# Side-chain edits to a minibinder against a Rickettsia rhipicephali PD-(D/E)XK nuclease transposase family protein

Target sequence (possibly one domain of the protein): MFDLKVKDETGRWYIIEMQRKMEKDYLNRTQLYGCYTYVSQIKKGMKHKDLLPVVIISIIRAKALPDELPYISYHHIKESNTHKQYLFSLTYVFIELGKFKKK

Starting binder, 85 residues: SEEEEMKKRLRNIVKQLEEKYERVDKGEEGLSEEEAEEKKELLRGAIQKTKNSLDWLMEEEDEDIKSLMIRIAEKLIKLLRQLFQ

Here is the predicted structure of the unmutated complex.
Amino acid sequence: MFDLKVKDETGRWYIIEMQRKMEKDYLNRTQLYGCYTYVSQIKKGMKHKDLLPVVIISIIRAKALPDELPYISYHHIKESNTHKQYLFSLTYVFIELGKFKKK
Amino acid sequence: SEEEEMKKRLRNIVKQLEEKYERVDKGEEGLSEEEAEEKKELLRGAIQKTKNSLDWLMEEEDEDIKSLMIRIAEKLIKLLRQLFQ
């Protein structure tokens, strides 16, 4: 299965997944794809300072997360006390189409 | 209709991606052999996902879901164009 993998004008990598049916362990698989994409930037001669953030966008017909979350939800790495973000390596965005009108 | 217009745009995107793939494969893009293989892998993924999205849009019966798919597709087309421009 091939993922859509694109780089925006700022150099940030996006993985865009489209999932018509809910699969077992989808959240773990999605996180694995993000981690793999981030690590895959390391090629011969590349420095850690050159690592770019990765954004995984999951477009899902079904529901993957609890109903109280909106149909678009953003999942960032944040410091637990202040909720401020200092780690930008991975961001996960879920667009759960089945939730749009709370059907 | 908005749905038919989006289907036309996605078909054109597939055509453009396939044409770019062919130019890269023929060595017409000034890429090293390694760069060409990397570009072809990205294009292969984009072509397959765009075709699958078109199939989903053609087969989807829920009008609210189709409306959302169209809005999402408008944003994704901007990203997809970067692959063949």
């Amino acid at each position: 299965m091939f993922d859509l993998k694109v780089k925006d004008e700022t150099g940030r990598w996006y993985i865009i997944e489209m999932q018509r049916k809910m699969e077992k362990d989808y959240l773990n698989r999605t996180q694995l794809y993000g981690c793999y994409t981030y690590v895959s930037q390391i090629k011969k001669g590349m420095k850690h300072k050159d690592l770019l953030p990765v954004v995984i966008i999951s477009i899902i017909r079904a529901k993957a997360l609890p109903d109280e979350l909106p149909y678009i939800s953003y999942h960032h790495i944040k410091e637990s006390n202040t909720h401020k973000q200092y780690l930008f390596s991975l961001t996960y965005v879920f667009i759960e189409l089945g939730k749009f009108k709370k059907k | 209709s908005e749905e038919e217009e989006m289907k036309k745009r996605l078909r054109n995107i597939v055509k453009q991606l396939e044409e770019k793939y062919e130019r890269v494969d023929k060595g017409e893009e000034g890429l090293s052999e390694e760069e060409a293989e990397e570009k072809k892998e990205l294009l292969r993924g984009a072509i397959q996902k765009t075709k699958n999205s078109l199939d989903w849009l053609m087969e989807e019966e829920d009008e609210d879901i189709k409306s959302l798919m169209i809005r999402i597709a408008e944003k994704l087309i901007k990203l997809l164009r970067q692959l063949f421009q």

The site comprised target strand residues including L4, V6, I16, M18, I59 and I95, helical L97, and loop residues including F2, D3, R20, R61 and F100. The binder met it with helices 2 and 3 and the loop between them.

All structures and outcomes came from computational prediction, and none was measured. Each trial edited the incumbent, the best binder so far, and edits were carried forward only if the variant outperformed it.

## 1. I65W and L68V

In binder helix 3, I65 lay against target R61 and L97, and L68 against target Y71, L97 and F100. Predicted affinity decreased sharply, and the variant could not be placed reliably on the target. A bulky indole beside a shortened side chain may have spoiled the fit around target L97.

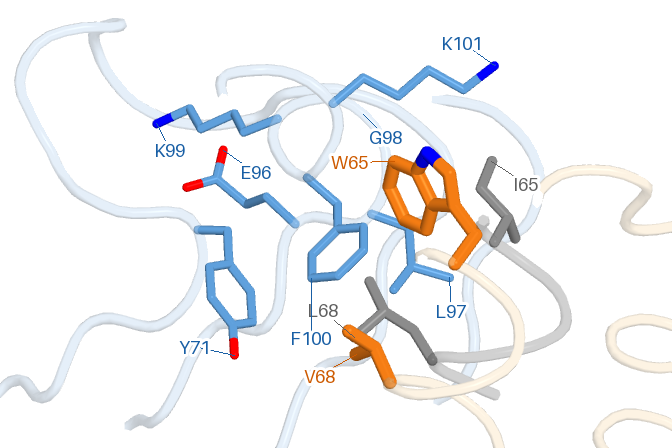
I65W and L68V near target Y71, L97 and F100, with old side chains gray, new ones orange and target residues blue. The close-ups each come from a single predicted structure, whose polar contacts are dashed; some don't hold up in repeat predictions, and the text doesn't count them.

## 2. K49V and Q82L

Binder K49, in helix 2, touched target F2, D3 and L4, with a hydrogen bond to the F2 backbone and a salt bridge to D3. Q82, in helix 3, only grazed target K7, D8 and E9. The variant outperformed the incumbent in silico by a wide margin and replaced it.

V49 gave up the polar bonds but packed against target D3 and L4, while L82 reached target V6. Nearby, binder N52 took over from S53 against target M18. Nonpolar cover for this strand probably outweighed the lost bonds, although the edits' shares were not separable.

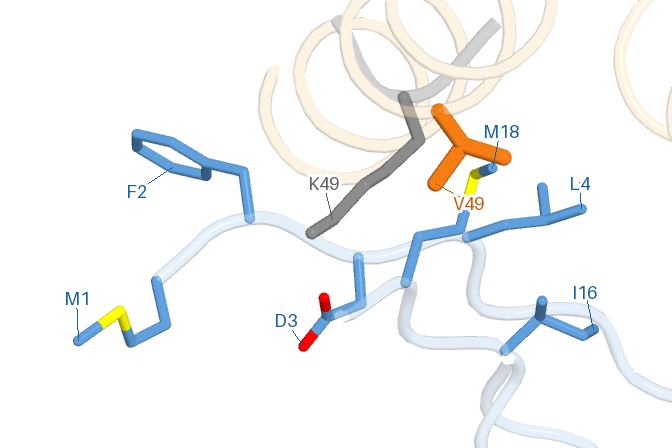
K49V beside target F2, D3 and L4.

## 3. E60D and L82D

Binder loop residue E60 formed a salt bridge with target R61, and L82 rested on target V6. With aspartate at both positions, predicted affinity decreased. D60 kept the bridge, but D82 made no lasting contact and binder L83 also lost target V6. A carboxylate was probably a poor neighbor for that valine.

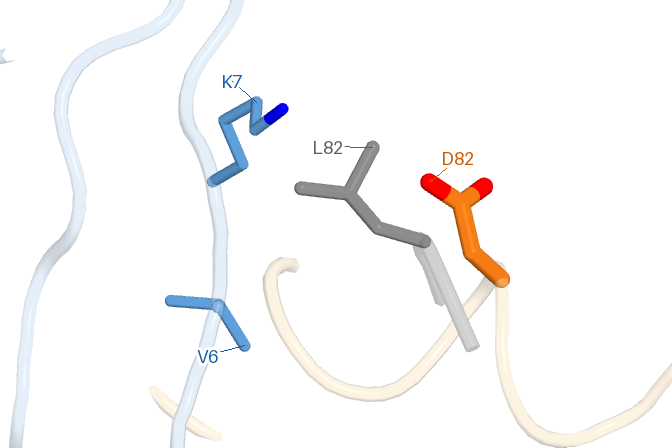
L82D beside target V6 and K7.

## 4. L42F and A46I

In binder helix 2, L42 contacted target K5, and A46 only skimmed target D3 and L4. The pair underperformed badly in silico. F42 moved onto target V6 and I46 met target L4, which binder L80 no longer touched. The larger side chains may have crowded a strand that helix 3 already covered.

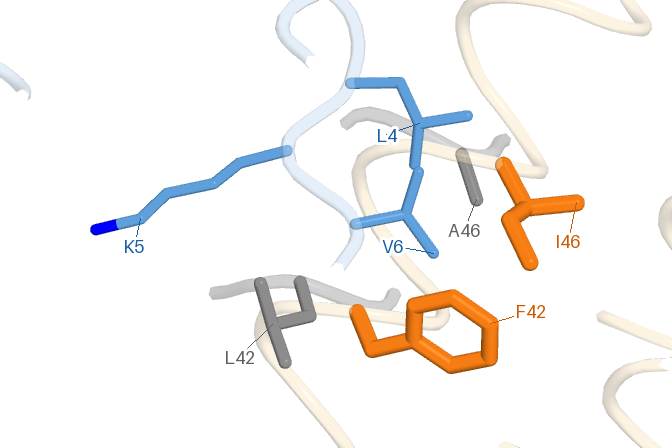
L42F and A46I alongside target L4, K5 and V6.

## 5. G45P and M69D

Binder G45, in helix 2, lay at the fringe of target F2, D3 and L4, while M69, in helix 3, touched target L97. Predicted affinity decreased steeply, and no dependable binding geometry emerged. Either edit could have been responsible, since proline disrupts helices and aspartate is costly to bury against leucine.

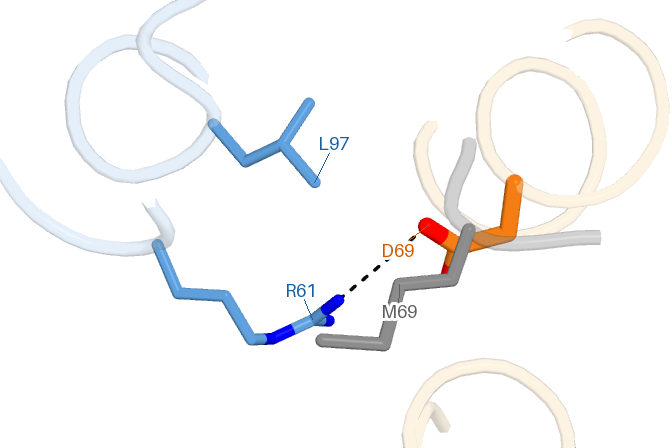
M69D near target R61 and L97.

## 6. E60F and L76D

These edits replaced binder E60, the partner of target R61, and L76, which sat against target I16 from helix 3. The variant underperformed the incumbent severely in silico, and its placement was uncertain. It had lost a charge pair and put a carboxylate toward a hydrophobic strand, the latter plausibly the greater cost.

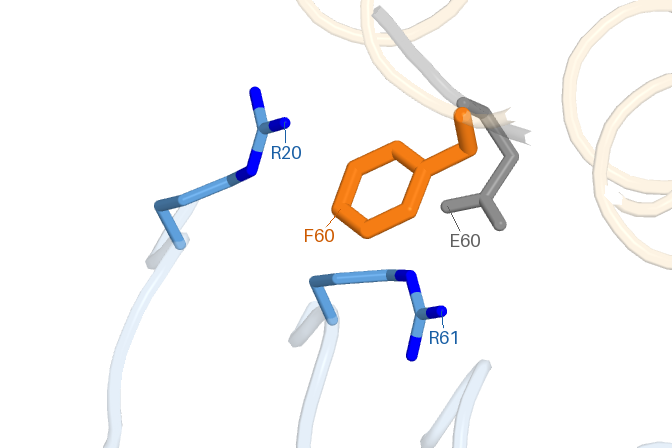
E60F near target R20 and R61, with the variant laid onto the earlier design's pose.

## 7. A46Q and D55E

Both positions were in binder helix 2, where A46 lightly brushed target D3 and L4 and D55 had no stable partner. A decrease in predicted affinity followed. Q46 packed against target L4, and E55 just reached target R20. As in trial 4, enlarging position 46 added a contact in a losing variant, suggesting limited room there.

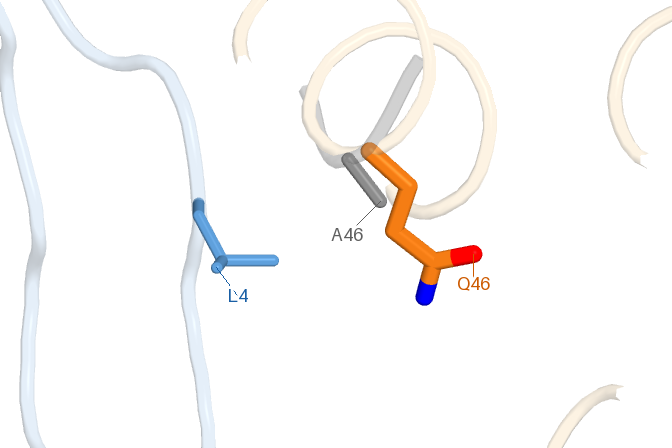
A46Q next to target L4.

## 8. R44Y and L76F

Binder R44, in helix 2, leaned on target F2, and L76 on target I16. The aromatic pair underperformed in silico. Y44 retained target F2, whereas F76 switched to target L4. Binder W56 lost target Q19 and M69 lost target L97, so fitting the ring at position 76 may have shifted the helices.

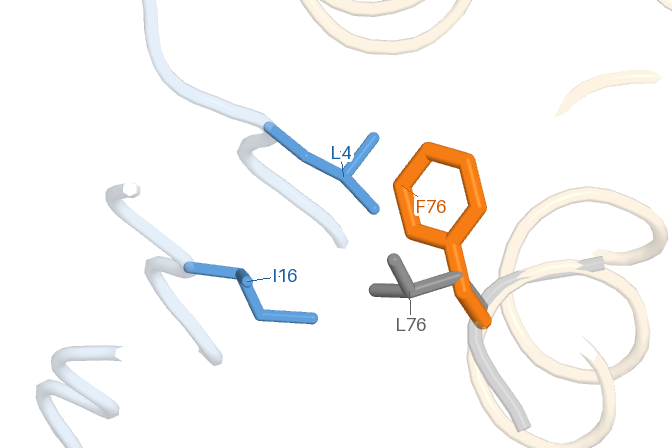
L76F with target L4 and I16.

## 9. A46I and E59D

Binder A46 made marginal contact with target D3 and L4, and E59, in helix 2, was paired with target R20. Predicted affinity decreased. D59 preserved the salt bridge and I46 touched target L4, but binder L42, L76 and L79 lost target K5, I16 and V6, respectively. Isoleucine may have propped the binder away from the strands.

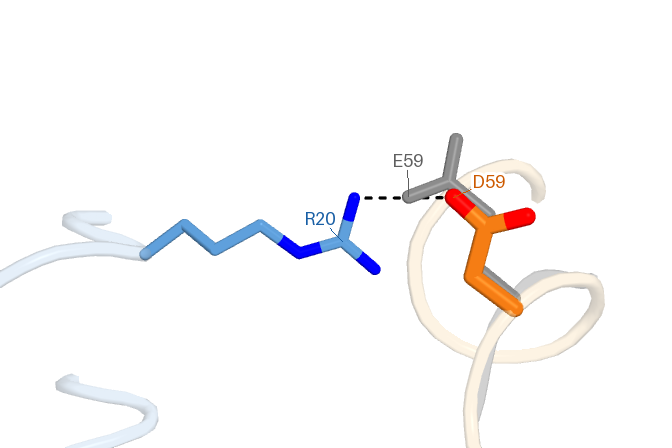
E59D facing target R20.

## 10. S67L and I72V

In binder helix 3, S67 scarcely met target K102, while I72 packed against target I59. This variant underperformed the incumbent in silico. L67 found no steady partner, V72 kept target I59, and binder I65 lost target L97. The shorter valine may have loosened the central packing, with nothing gained from leucine.

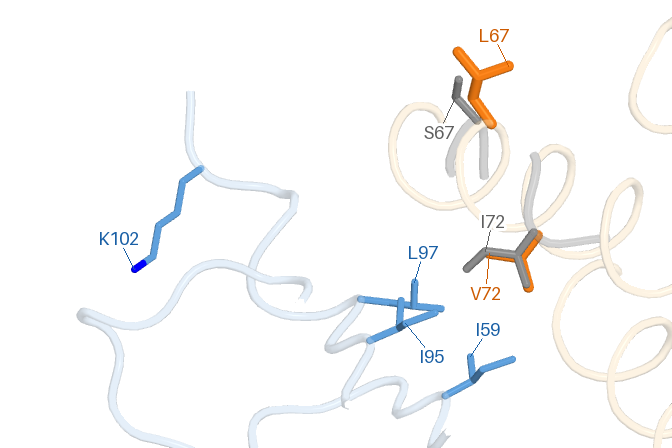
I72V and S67L near target I59, I95, L97 and K102.

## 11. E60F and L83F

Before editing, binder E60 bridged to target R61, and L83, late in helix 3, touched target V6. Predicted affinity was essentially unchanged, and the incumbent stayed.

F60 lay against target R61 and L97, binder E59 picked up the bridge to R61, and F83 spanned target L4 and V6. These gains may have been offset by binder I65 and M69 losing target L97. That E60F was tolerated here pointed to L76D as the main liability in trial 6.

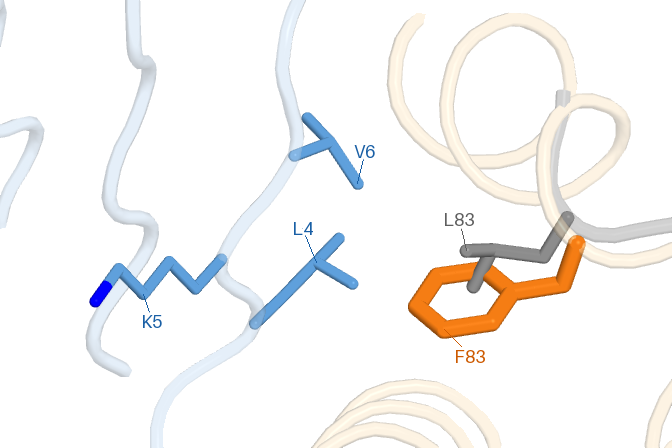
L83F beside target L4, K5 and V6.

## 12. L42A and R44Q

Binder L42 and R44 contacted target K5 and F2, respectively. The variant matched the incumbent in silico and was not kept. A42 had no persistent contact, while Q44 still touched target F2. Neither the leucine's packing nor the arginine's charge appeared essential.

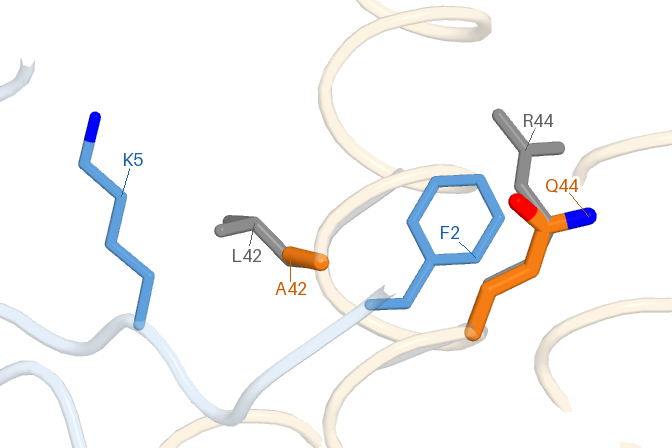
R44Q and L42A near target F2 and K5.

## 13. V49T and L76V

Binder V49 covered target D3 and L4, and L76 met target I16. Predicted affinity held about level, so neither edit was retained. T49 packed against target L4 and hydrogen-bonded to its backbone, while V76 only brushed L4. Threonine's valine-like shape probably suited the site, and close contact between position 76 and target I16 seemed dispensable.

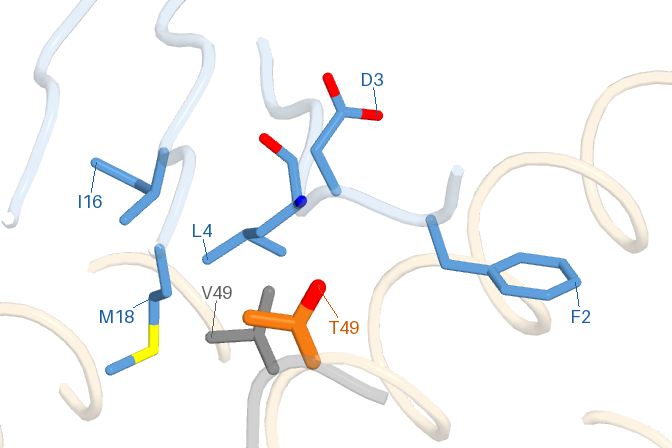
V49T among target F2, D3, L4 and M18.

## 14. E59D and L68W

Binder E59 paired with target R20, and L68 nestled among target Y71, L97 and F100. The decrease in predicted affinity was large. D59 held its salt bridge, but W68 kept only target F100, and binder W56 lost target I59. Tryptophan was probably too bulky for the leucine's niche.

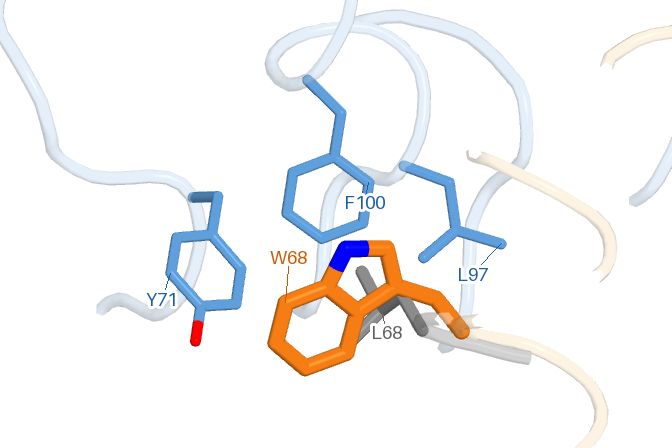
L68W with target Y71, L97 and F100.

## 15. E59D and L68I

The same binder positions were edited, E59 opposite target R20 and L68 amid target Y71, L97 and F100. In silico, the variant underperformed by a wide margin. D59 again kept its bridge, and I68 touched only target F100. Since isoleucine matches leucine in size, shape seemed to matter too, although a cost from E59D could not be excluded.

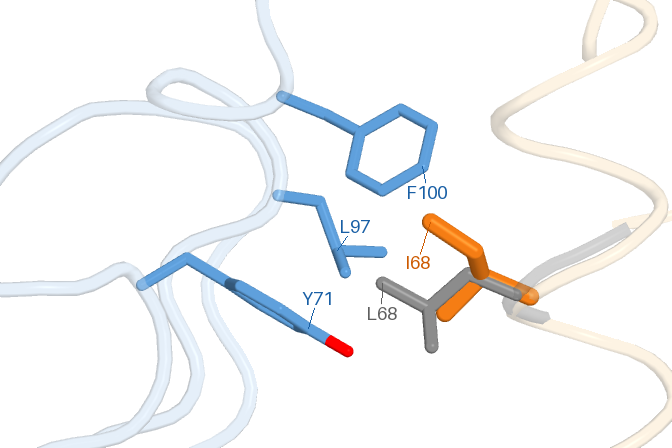
L68I with target Y71, L97 and F100.

## 16. I65L and L76F

In the incumbent's helix 3, I65 touched target L97 and L76 touched target I16. Predicted affinity decreased markedly. L65 contacted target L97 and F100, and F76 contacted target I16 and I59, while binder D64 lost F100 but formed a salt bridge with target K102. These contacts did not explain the decline, though both variants carrying L76F had now underperformed.

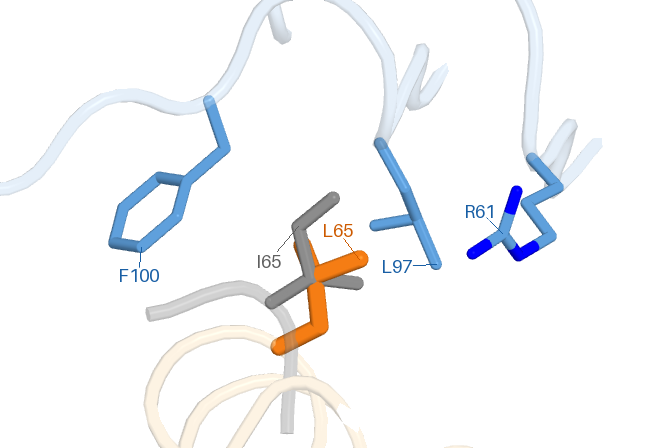
I65L near target R61, L97 and F100.

## 17. V49K and D64I

Binder V49, against target D3 and L4, reverted to lysine. D64, in helix 3 against target F100 and K102, became isoleucine. The variant underperformed heavily in silico, with no trustworthy model of the complex. The starting design had docked with K49, so removing an acid beside target K101 and K102 probably contributed.

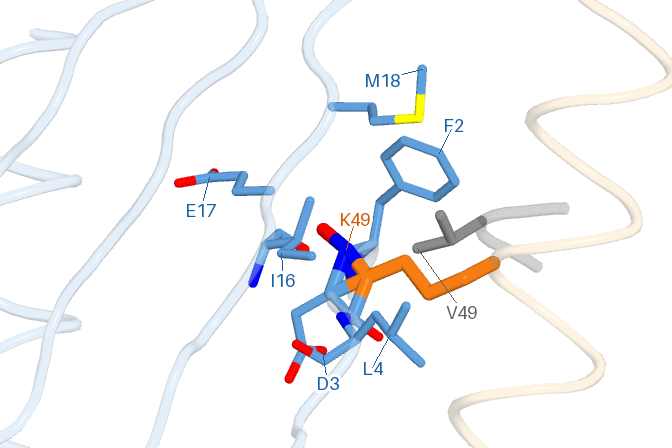
V49K beside target F2, D3, L4 and M18.

## 18. L76I and L80A

In binder helix 3, L76 packed against target I16 and L80 against target L4. Predicted affinity increased, and the variant became the incumbent. I76 only lightly touched target L4, I16 and I59, and A80 grazed L4. Binder L79 now met target I16 as well as V6. Reduced bulk may have let the helix settle against the strands, but neither edit was tested alone.

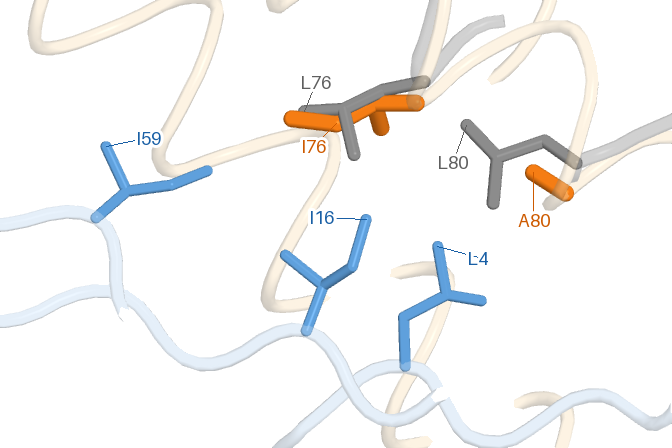
L76I and L80A opposite target L4, I16 and I59.

## Final design

The best design overall came from trial 18 and carried K49V, L76I, L80A and Q82L. It far outperformed the starting binder in silico, and its interface was predicted with confidence.

Final sequence: SEEEEMKKRLRNIVKQLEEKYERVDKGEEGLSEEEAEEKKELLRGAIQVTKNSLDWLMEEEDEDIKSLMIRIAEKIIKLARLLFQ

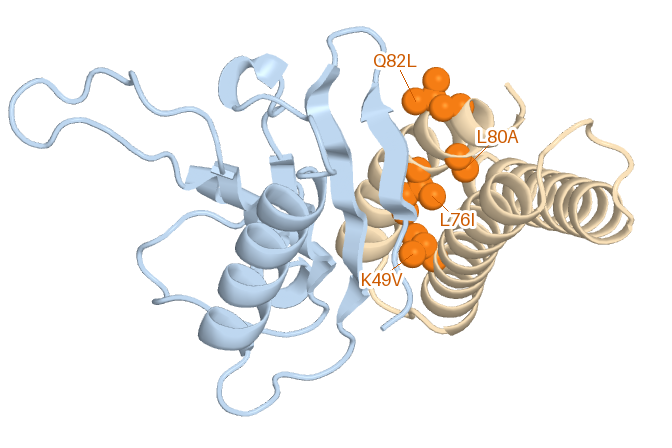
The whole final complex, with the target pale blue, the binder pale orange and side chains that differ from the start as orange spheres.

## What the predictions favored

The modelled interface centered on binder W56, which spanned target M18, Q19, R20, I59, R61 and L97, and on I65, L68, M69 and I72, which together covered target Y71, L97, F100, I59 and I95. W56 was never edited. Every variant that altered the other four underperformed, and leucine appeared particularly well suited to position 68.

Along the target strands, the predictions favored modest, largely nonpolar side chains: valine or possibly threonine at binder position 49 against target L4, leucine at 82 and hydrophobic neighbors at 79 and 83 against target V6, and isoleucine at 76 together with alanine at 80. Binder E59, E60 and D64 placed acids beside target R20, R61 and K102, although E60 could be replaced when L83F accompanied it.

The predictions argued against enlarging binder position 46, an aromatic ring at 76, proline at 45, aspartate at 69, 76 or 82, and isoleucine at 64. Because edits were always paired, each of these preferences remained an inference.